# Reading a Helical Minibinder Against a Sulfurovum Beta-Lactamase

The target is a protein annotated as a beta-lactamase from an unclassified Sulfurovum; the sequence may be only one of its domains. The binder is a 92-residue helical minibinder.

Target sequence: MATLQEAIDAFNNNELELSFKLFHELKSTNDADVLFYIGLHYKEGYGTAVDMDNALYYWKKANNKGSLDAKYRLLEITQTTSQCCKN

Starting binder sequence: SKEAAEEAEELAEEVKSHPPEDKKKLKEVLEKQRGSKSKKPIKPAVVQLEIKSRKKGSPMADFLLRLHELMDGQDDKEAKKIAERILEALEQ

Structure prediction before any mutation:
Amino acid sequence: MATLQEAIDAFNNNELELSFKLFHELKSTNDADVLFYIGLHYKEGYGTAVDMDNALYYWKKANNKGSLDAKYRLLEITQTTSQCCKN
Amino acid sequence: SKEAAEEAEELAEEVKSHPPEDKKKLKEVLEKQRGSKSKKPIKPAVVQLEIKSRKKGSPMADFLLRLHELMDGQDDKEAKKIAERILEALEQ
């Protein structure tokens, strides 16, 4: 099982495929930071294809767990997407 | 683009008003990307600093969010120019 620090280290070293794998291993912890990072990987395409549906899903969960970073990312996205998508 | 350059200048001016401790940390992150020795990508490092800053309640976190979003909208070359502009402001 990966540690949060190992996943963050991979992220900082641009080992984005490894970073994505490690954060997904940690997903069962429901840690707000872990969920935020998963959403970020989907939003930016870090180690995976860009997938806005998954980005929103994980950031919504992270926000529910108290991630202010997810809150601010969601606010930006909903402002830019509210013109064509309400859900 | 002209719009991105204008926002970069706004961020460069804004960064000067932040606490010296926060500016020093940002300077260290950006310096790692400078020159031929830059092997770490700048965007992930900026996000990492943003998250740490937000946990401490630092206003630098909101600055870093804006910086990352600006760089994300640009190609790598423009993103590096933005980072260099911020670094120049920090070195004053």

The structures and effects described here come from a structure prediction model, not from measurement, and real binding may differ.

The target site is built mostly from helices. Ile8, Phe11, Leu16, Phe36, Tyr37, Leu40 and Tyr72 supply greasy or aromatic surface, while Lys43, Glu44, Asp69, Arg73 and Glu76 supply charge. Loop residues Asn14, Gly45, Tyr46 and Thr80 sit at the edges.

The binder meets this site with its helices 3 and 4. On helix 3 of the starting design, Val47 rests on target Leu40, Ile51 on Phe36 and Tyr37, and Gln48 hydrogen-bonds to Tyr37. Glu50 pairs with Arg73, and Arg54 with Asp69. On helix 4, Leu65 lies against Tyr72 and Arg73, and Asp72 pairs with Lys43. This design is the first reference; each candidate below is compared with the reference of the moment.

## Lys43 to Glu, Val47 to Ser, Glu69 to Asp

This candidate combines three mutations, Lys43 to Glu and Val47 to Ser on helix 3 and Glu69 to Asp on helix 4, and is predicted to weaken binding. In the reference, binder Lys43 only grazes target Tyr46, Val47 covers Leu40, and Glu69 pairs with Arg73 while sitting near the like-charged Glu44 and Glu76. The model finds no dependable placement for the changed binder, so its new contacts cannot be read. One likely contributor is Ser47, which is smaller and more polar than the valine that covered Leu40. The reference is kept.

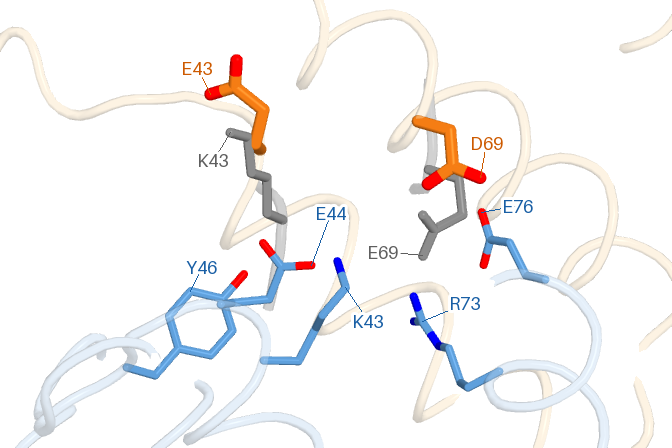
Close-up of Glu69 to Asp and Lys43 to Glu, with the old side chains gray, the new ones orange, and target residues including Glu44, Tyr46, Arg73 and Glu76 blue. These views use one predicted model apiece and draw its polar contacts as dashes; a bond that most other predictions lack is treated as absent in the text.

## Arg54 to Gln, Leu65 to Lys, His68 to Tyr

With Arg54 to Gln on helix 3 and Leu65 to Lys and His68 to Tyr on helix 4, predicted affinity falls. The reference uses Arg54 to pair with Asp69, Leu65 to cover Tyr72 and Arg73, and His68 to touch Glu44. The candidate's pose is too uncertain to show what replaces these contacts. Lys65 may be part of the trouble, since it would bring positive charge toward target Arg73. The three effects cannot be separated, and the reference stands.

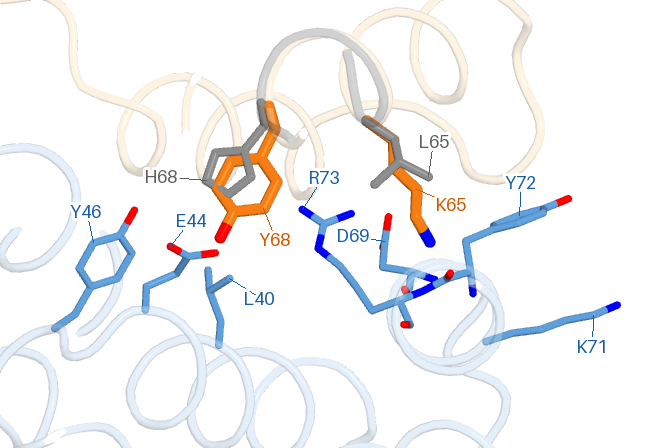
Close-up of His68 to Tyr and Leu65 to Lys, laid onto the earlier design's pose, with target residues including Glu44, Tyr72 and Arg73.

## Arg54 to Tyr, Asp62 to Met, His68 to Glu

Here Arg54 becomes Tyr, Asp62 becomes Met and His68 becomes Glu; the calculation disfavors the combination. Arg54 and His68 have the roles just described, while Asp62, on helix 4, makes only slight contact with Tyr72. Again the prediction gives no trustworthy pose. A plausible factor is Glu68, a negative charge introduced where His68 met the negative Glu44. The reference does not change.

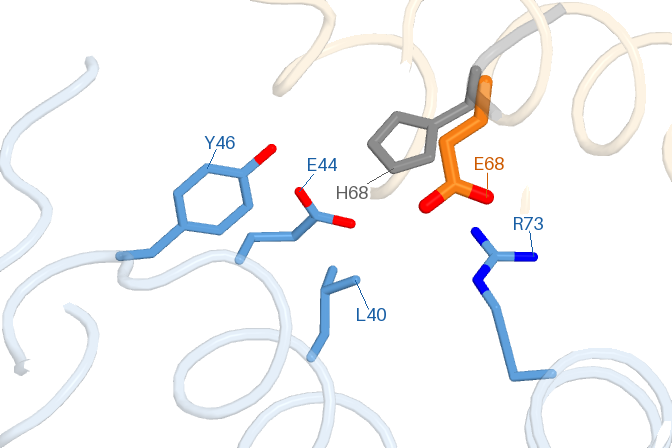
Close-up of His68 to Glu, laid onto the earlier design's pose, with target residues Leu40, Glu44, Tyr46 and Arg73.

## Gln48 to Val, Arg54 to Lys, Leu65 to Ile

Gln48 to Val, Arg54 to Lys and Leu65 to Ile together make what is expected to be a weaker binder. Two of these are conservative: Lys54 keeps the positive charge, and Ile65 stays greasy. Gln48 to Val is the larger change in character, because the reference glutamine touches Asn12 and hydrogen-bonds to Tyr37, and a valine side chain cannot form hydrogen bonds. That may matter, but with no reliable pose the loss cannot be assigned. The earlier reference carries on.

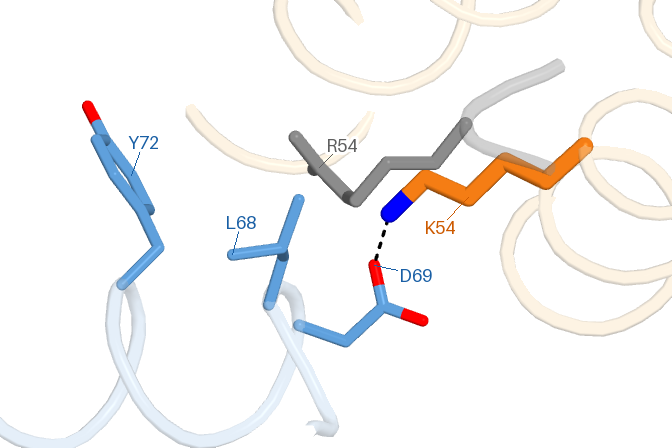
Close-up of Arg54 to Lys, with target residues Leu68, Asp69 and Tyr72.

## Ala45 to Asn, Glu50 to Tyr

The mutations Ala45 to Asn and Glu50 to Tyr, both on helix 3, bring a predicted loss. Ala45 has no lasting contact with the target. Glu50 does: it pairs with Arg73, although Asp69 is an unfavorable negative neighbor. Tyrosine has no negative charge with which to keep that pairing, a likely reason for the loss. The candidate's own pose is unresolved, and the reference remains in place.

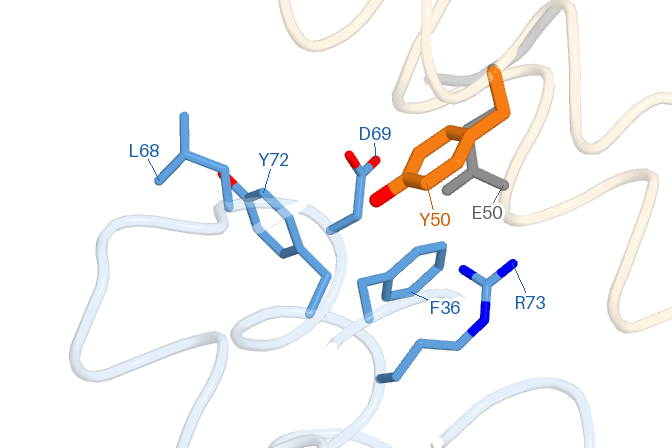
Close-up of Glu50 to Tyr, laid onto the earlier design's pose, with target residues including Phe36, Asp69, Tyr72 and Arg73.

## Glu69 to Phe, Gly73 to Lys, Lys81 to Glu

Glu69 to Phe and Gly73 to Lys on helix 4, joined by Lys81 to Glu on helix 5, are predicted to strengthen binding. Glu69 had paired with Arg73 but crowded Glu44 and Glu76. Phe69 instead lies across Arg73, Glu76 and Ile77, perhaps gaining because it removes that like-charge crowding. Lys73 just reaches Thr80, and residue 81 has no steady target contact before or after. Binder Lys40 also comes to rest on Asn14. No single mutation can take the credit, but all three are carried forward in the new reference.

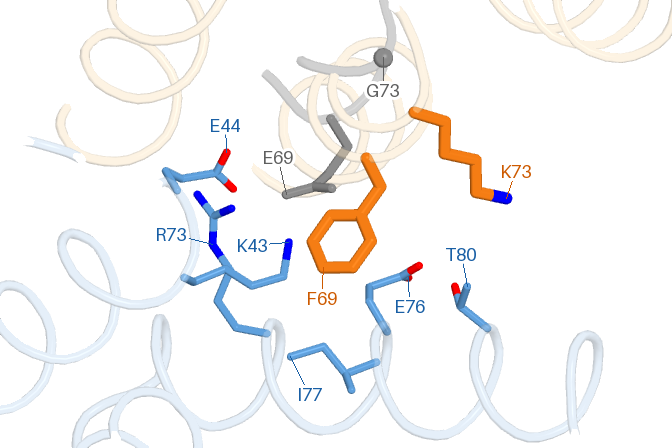
Close-up of Glu69 to Phe and Gly73 to Lys, with target residues including Glu44, Arg73, Glu76, Ile77 and Thr80.

## Pro44 to Leu

The single mutation Pro44 to Leu, on helix 3, gives a large predicted gain. In the reference Pro44 touches only Tyr46; Leu44 reaches Phe11 and Leu16 as well. A flexible, greasy side chain plausibly suits this largely greasy patch. Nearby, binder Lys43 now pairs with target Glu44, though it also sits close to target Lys43, and Gln48 hydrogen-bonds to Asn14. Lys40 loses its contact with Asn14, and Arg54 loses its packing on Asp69 and Tyr72. Leu44 joins the reference.

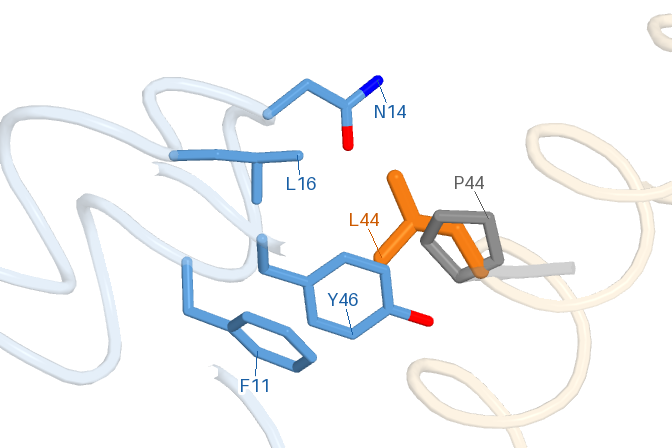
Close-up of Pro44 to Leu, with target residues Phe11, Asn14, Leu16 and Tyr46.

## Phe69 to Arg

Changing Phe69 to Arg alone is predicted to weaken binding. Phe69 covers Arg73 and Glu76. Arg69 stays on Glu76 and adds a salt bridge to it, but gives up the Arg73 contact, and binder Lys73 loses its own salt bridge with Glu76. The new charge pair therefore seems partly to replace an existing one. Phe69 is retained in the reference.

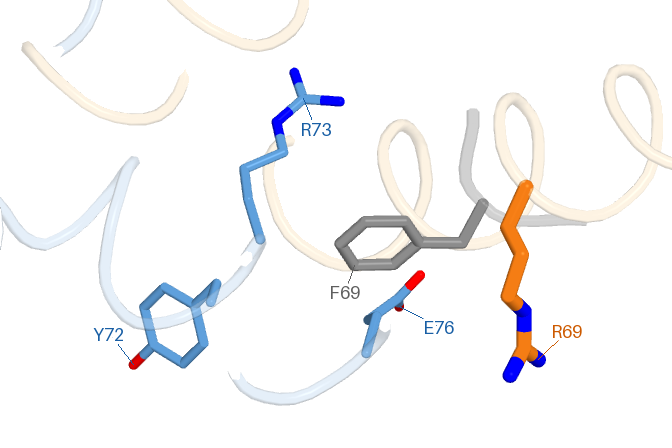
Close-up of Phe69 to Arg, with target residues Tyr72, Arg73 and Glu76.

## Glu50 to Asp, Ile51 to Phe

Glu50 to Asp and Ile51 to Phe, neighbors on helix 3, yield a candidate that the calculation disfavors. Phe51 gains broad greasy contact with Ile8, Phe11, Phe23 and Tyr37, where Ile51 met only Tyr37. Asp50, however, hydrogen-bonds to Tyr37 instead of pairing with Arg73, and Leu65 drops its contact with Tyr72. Losing the Arg73 pairing may outweigh the added packing. The reference is unchanged.

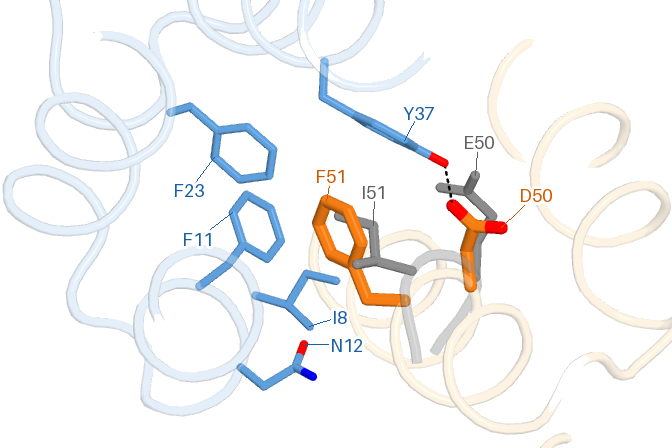
Close-up of Ile51 to Phe and Glu50 to Asp, with the old binder laid onto the new pose and target residues including Ile8, Phe11, Phe23 and Tyr37.

## Arg54 to Ala

Arg54 to Ala, made alone, leaves predicted affinity about the same. Arg54 pairs with Asp69, and Ala54 makes no steady target contact. Binder Lys56, though, now touches Leu68 and Asp69 and forms a salt bridge with Asp69. This substitute positive charge may explain why so little changes. With no clear gain, the reference keeps Arg54.

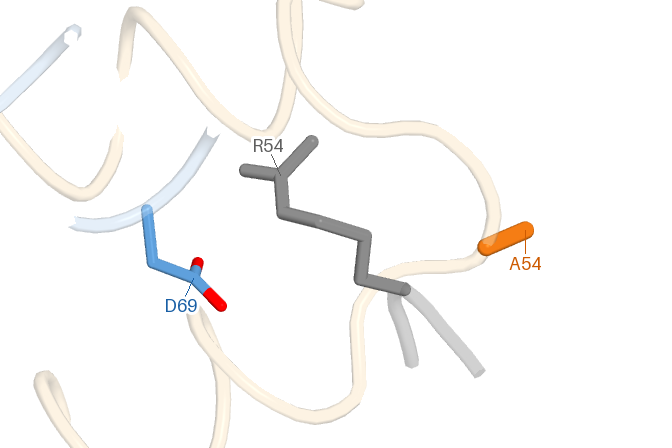
Close-up of Arg54 to Ala, with target residue Asp69.

## Leu44 to Tyr, Phe69 to Val

Pairing Leu44 to Tyr with Phe69 to Val lowers predicted affinity. Tyr44 still touches Phe11 and Tyr46 and adds hydrogen bonds to the backbone of Phe11, Asn12 and Asn14, but it loses Leu16. Val69 keeps Glu76 and loses Arg73. The smaller valine probably covers less of the surface that Phe69 covered, though the two mutations cannot be judged separately. Leu44 and Phe69 both stay in the reference.

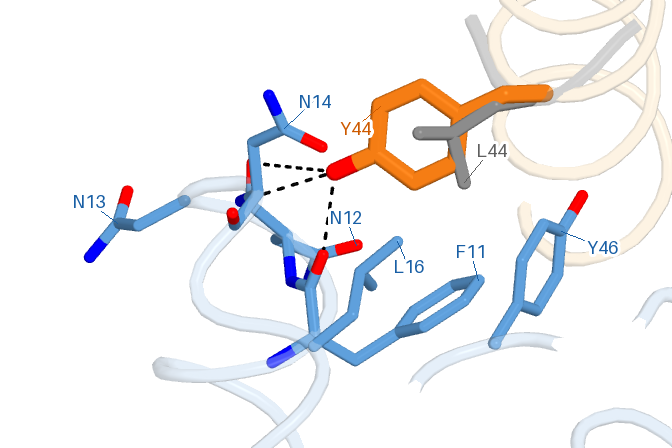
Close-up of Leu44 to Tyr, with target residues including Phe11, Asn12, Asn14, Leu16 and Tyr46.

## Glu50 to Ser, Asp72 to Gln, Lys73 to Arg

Glu50 to Ser, Asp72 to Gln and Lys73 to Arg are tried together, and the predicted loss is large. Ser50 and Gln72 make hydrogen bonds, to Arg73 and Glu44 respectively, where Glu50 and Asp72 had formed salt bridges with Arg73 and Lys43. Arg73 of the binder keeps its charge yet loses Lys73's pairing with Glu76. The shared theme is lost charge pairing, a reasonable but unproven cause. None of the three enters the reference.

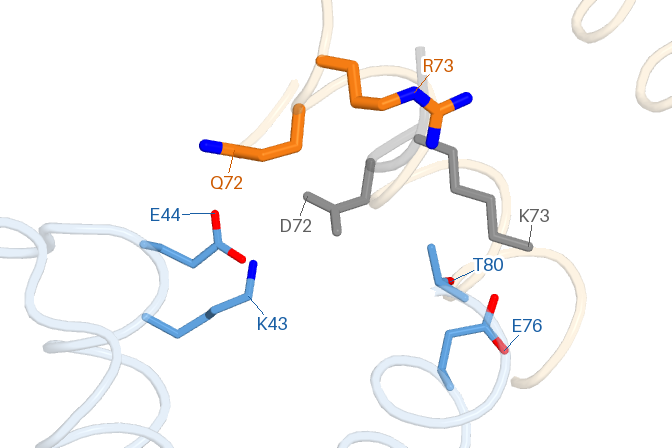
Close-up of Asp72 to Gln and Lys73 to Arg, with target residues Lys43, Glu44, Glu76 and Thr80.

## Val47 to Pro

Val47 to Pro, a lone mutation within helix 3, is expected to make a far weaker binder. Val47 has only light contact with Phe11, Leu40 and Arg73 in the reference, so lost contact alone seems a thin explanation. Proline commonly disrupts helices, which may be the greater problem. The model cannot place this candidate with confidence, and Val47 remains.

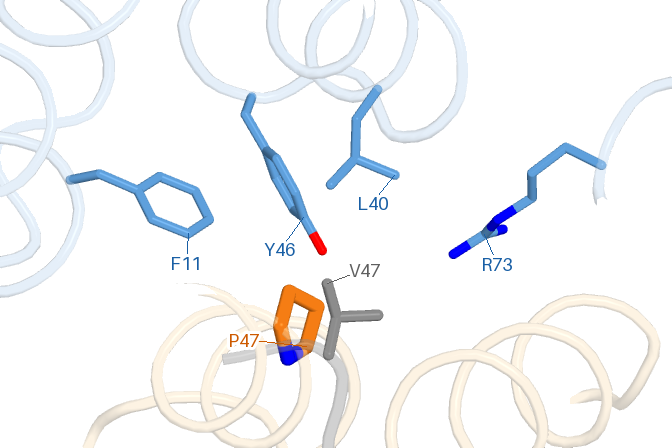
Close-up of Val47 to Pro, with target residues Phe11, Leu40, Tyr46 and Arg73.

## Gln48 to Asn

Gln48 to Asn shortens one side chain on helix 3, and predicted affinity falls sharply. Gln48 touches Phe11 and hydrogen-bonds to its backbone and to Asn14. Asn48 still touches Phe11, but its hydrogen bond goes to Asn12 instead. The amide group is the same, so the shorter reach is the likely difference. The reference retains Gln48.

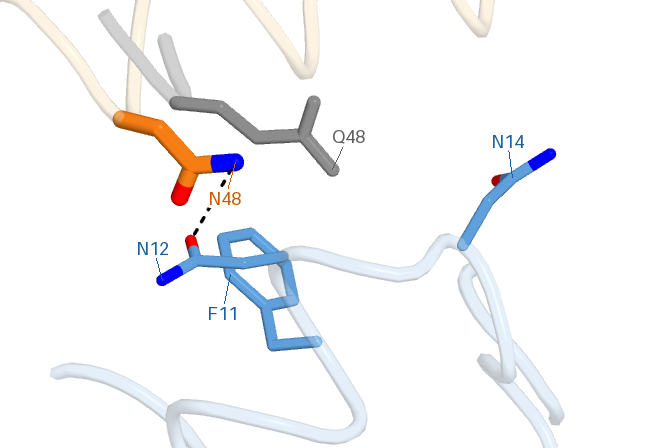
Close-up of Gln48 to Asn, with target residues Phe11, Asn12 and Asn14.

## His68 to Phe, Glu84 to Asp

His68 to Phe on helix 4, together with Glu84 to Asp on helix 5, is favored by the calculation. His68 makes only light contact with Glu44, whereas Phe68 settles firmly against it; the larger aromatic side chain may help. Residue 84 has no steady target contact in either form. Elsewhere, Lys40 gains a hydrogen bond to the backbone of Gly45 and contact with Tyr46, and Arg54 regains Tyr72. Both mutations enter the reference, with the credit unresolved.

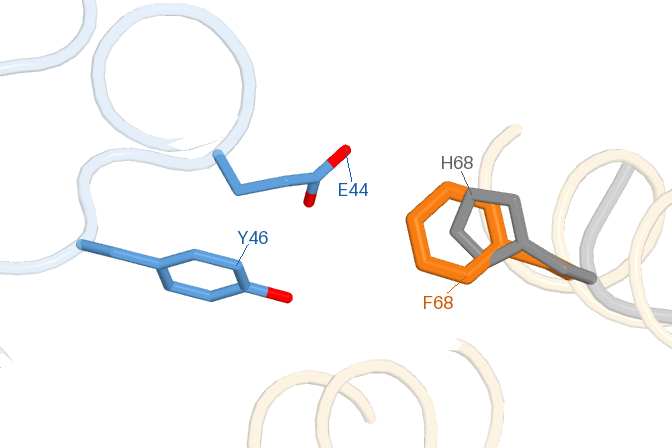
Close-up of His68 to Phe, with target residues Glu44 and Tyr46.

## Glu50 to Asp

Glu50 to Asp, now without any companion, brings a large predicted loss. Glu50 pairs with Arg73 despite its proximity to Asp69. Asp has the same charge on a shorter side chain, so reach is again the likely issue, but no confident pose is available to confirm it. The reference keeps Glu50.

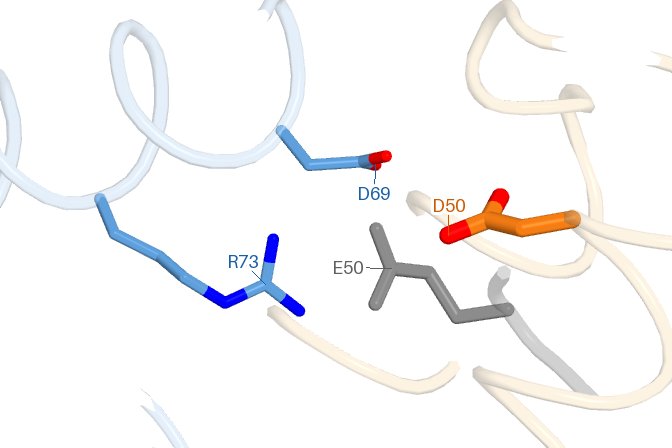
Close-up of Glu50 to Asp, laid onto the earlier design's pose, with target residues Asp69 and Arg73.

## The final design

The overall best is the reference carrying Pro44 to Leu, His68 to Phe, Glu69 to Phe, Gly73 to Lys, Lys81 to Glu and Glu84 to Asp. Its predicted gain over the starting design is large, and its modelled interface is confident.

Final binder sequence: SKEAAEEAEELAEEVKSHPPEDKKKLKEVLEKQRGSKSKKPIKLAVVQLEIKSRKKGSPMADFLLRLFFLMDKQDDKEAKEIADRILEALEQ

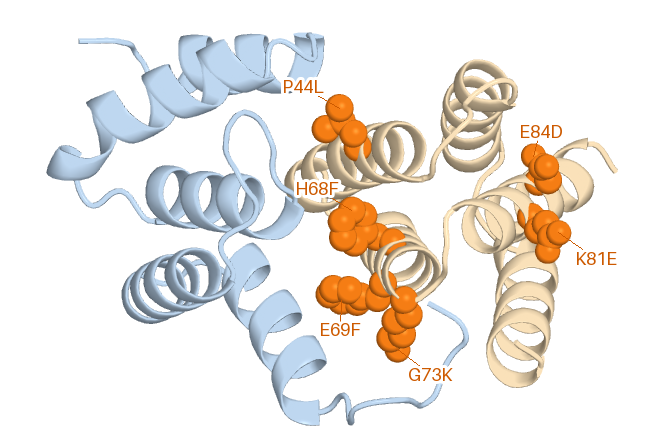
The whole final complex, with the target pale blue, the binder pale orange, and the side chains that differ from the start shown as orange spheres.

## What this target wants from a binder

The predictions favor a greasy helix 3 contact at position 44, where leucine meets Phe11, Leu16 and Tyr46. This is the clearest lesson, because Pro44 to Leu is tested alone. Val47 and Ile51 add greasy contact with Leu40 and with Phe36 and Tyr37; proline at 47 is best avoided.

Position 48 favors glutamine, long enough to hydrogen-bond to the Phe11 backbone and Asn14. Position 50 favors glutamate, whose charge and length suit Arg73; every replacement tried there fares worse, and aspartate does so even alone. Arg54 pairs with Asp69 but looks replaceable, since alanine costs little when Lys56 can step in.

On helix 4, phenylalanine at 69 suits Arg73 and Glu76 better than arginine does. Phenylalanine at 68, against Glu44, looks helpful, but it arrived with another mutation. Leu65 is best left greasy, though its replacements were never tested alone. Asp72 and Lys73 offer charge pairs to Lys43 and Glu44's neighbor across the helix, Glu76, respectively; keeping them is prudent rather than proven. Above all, the predictions advise against trading a well-placed charge pair for a shorter or neutral side chain, unless a neighbor can replace it.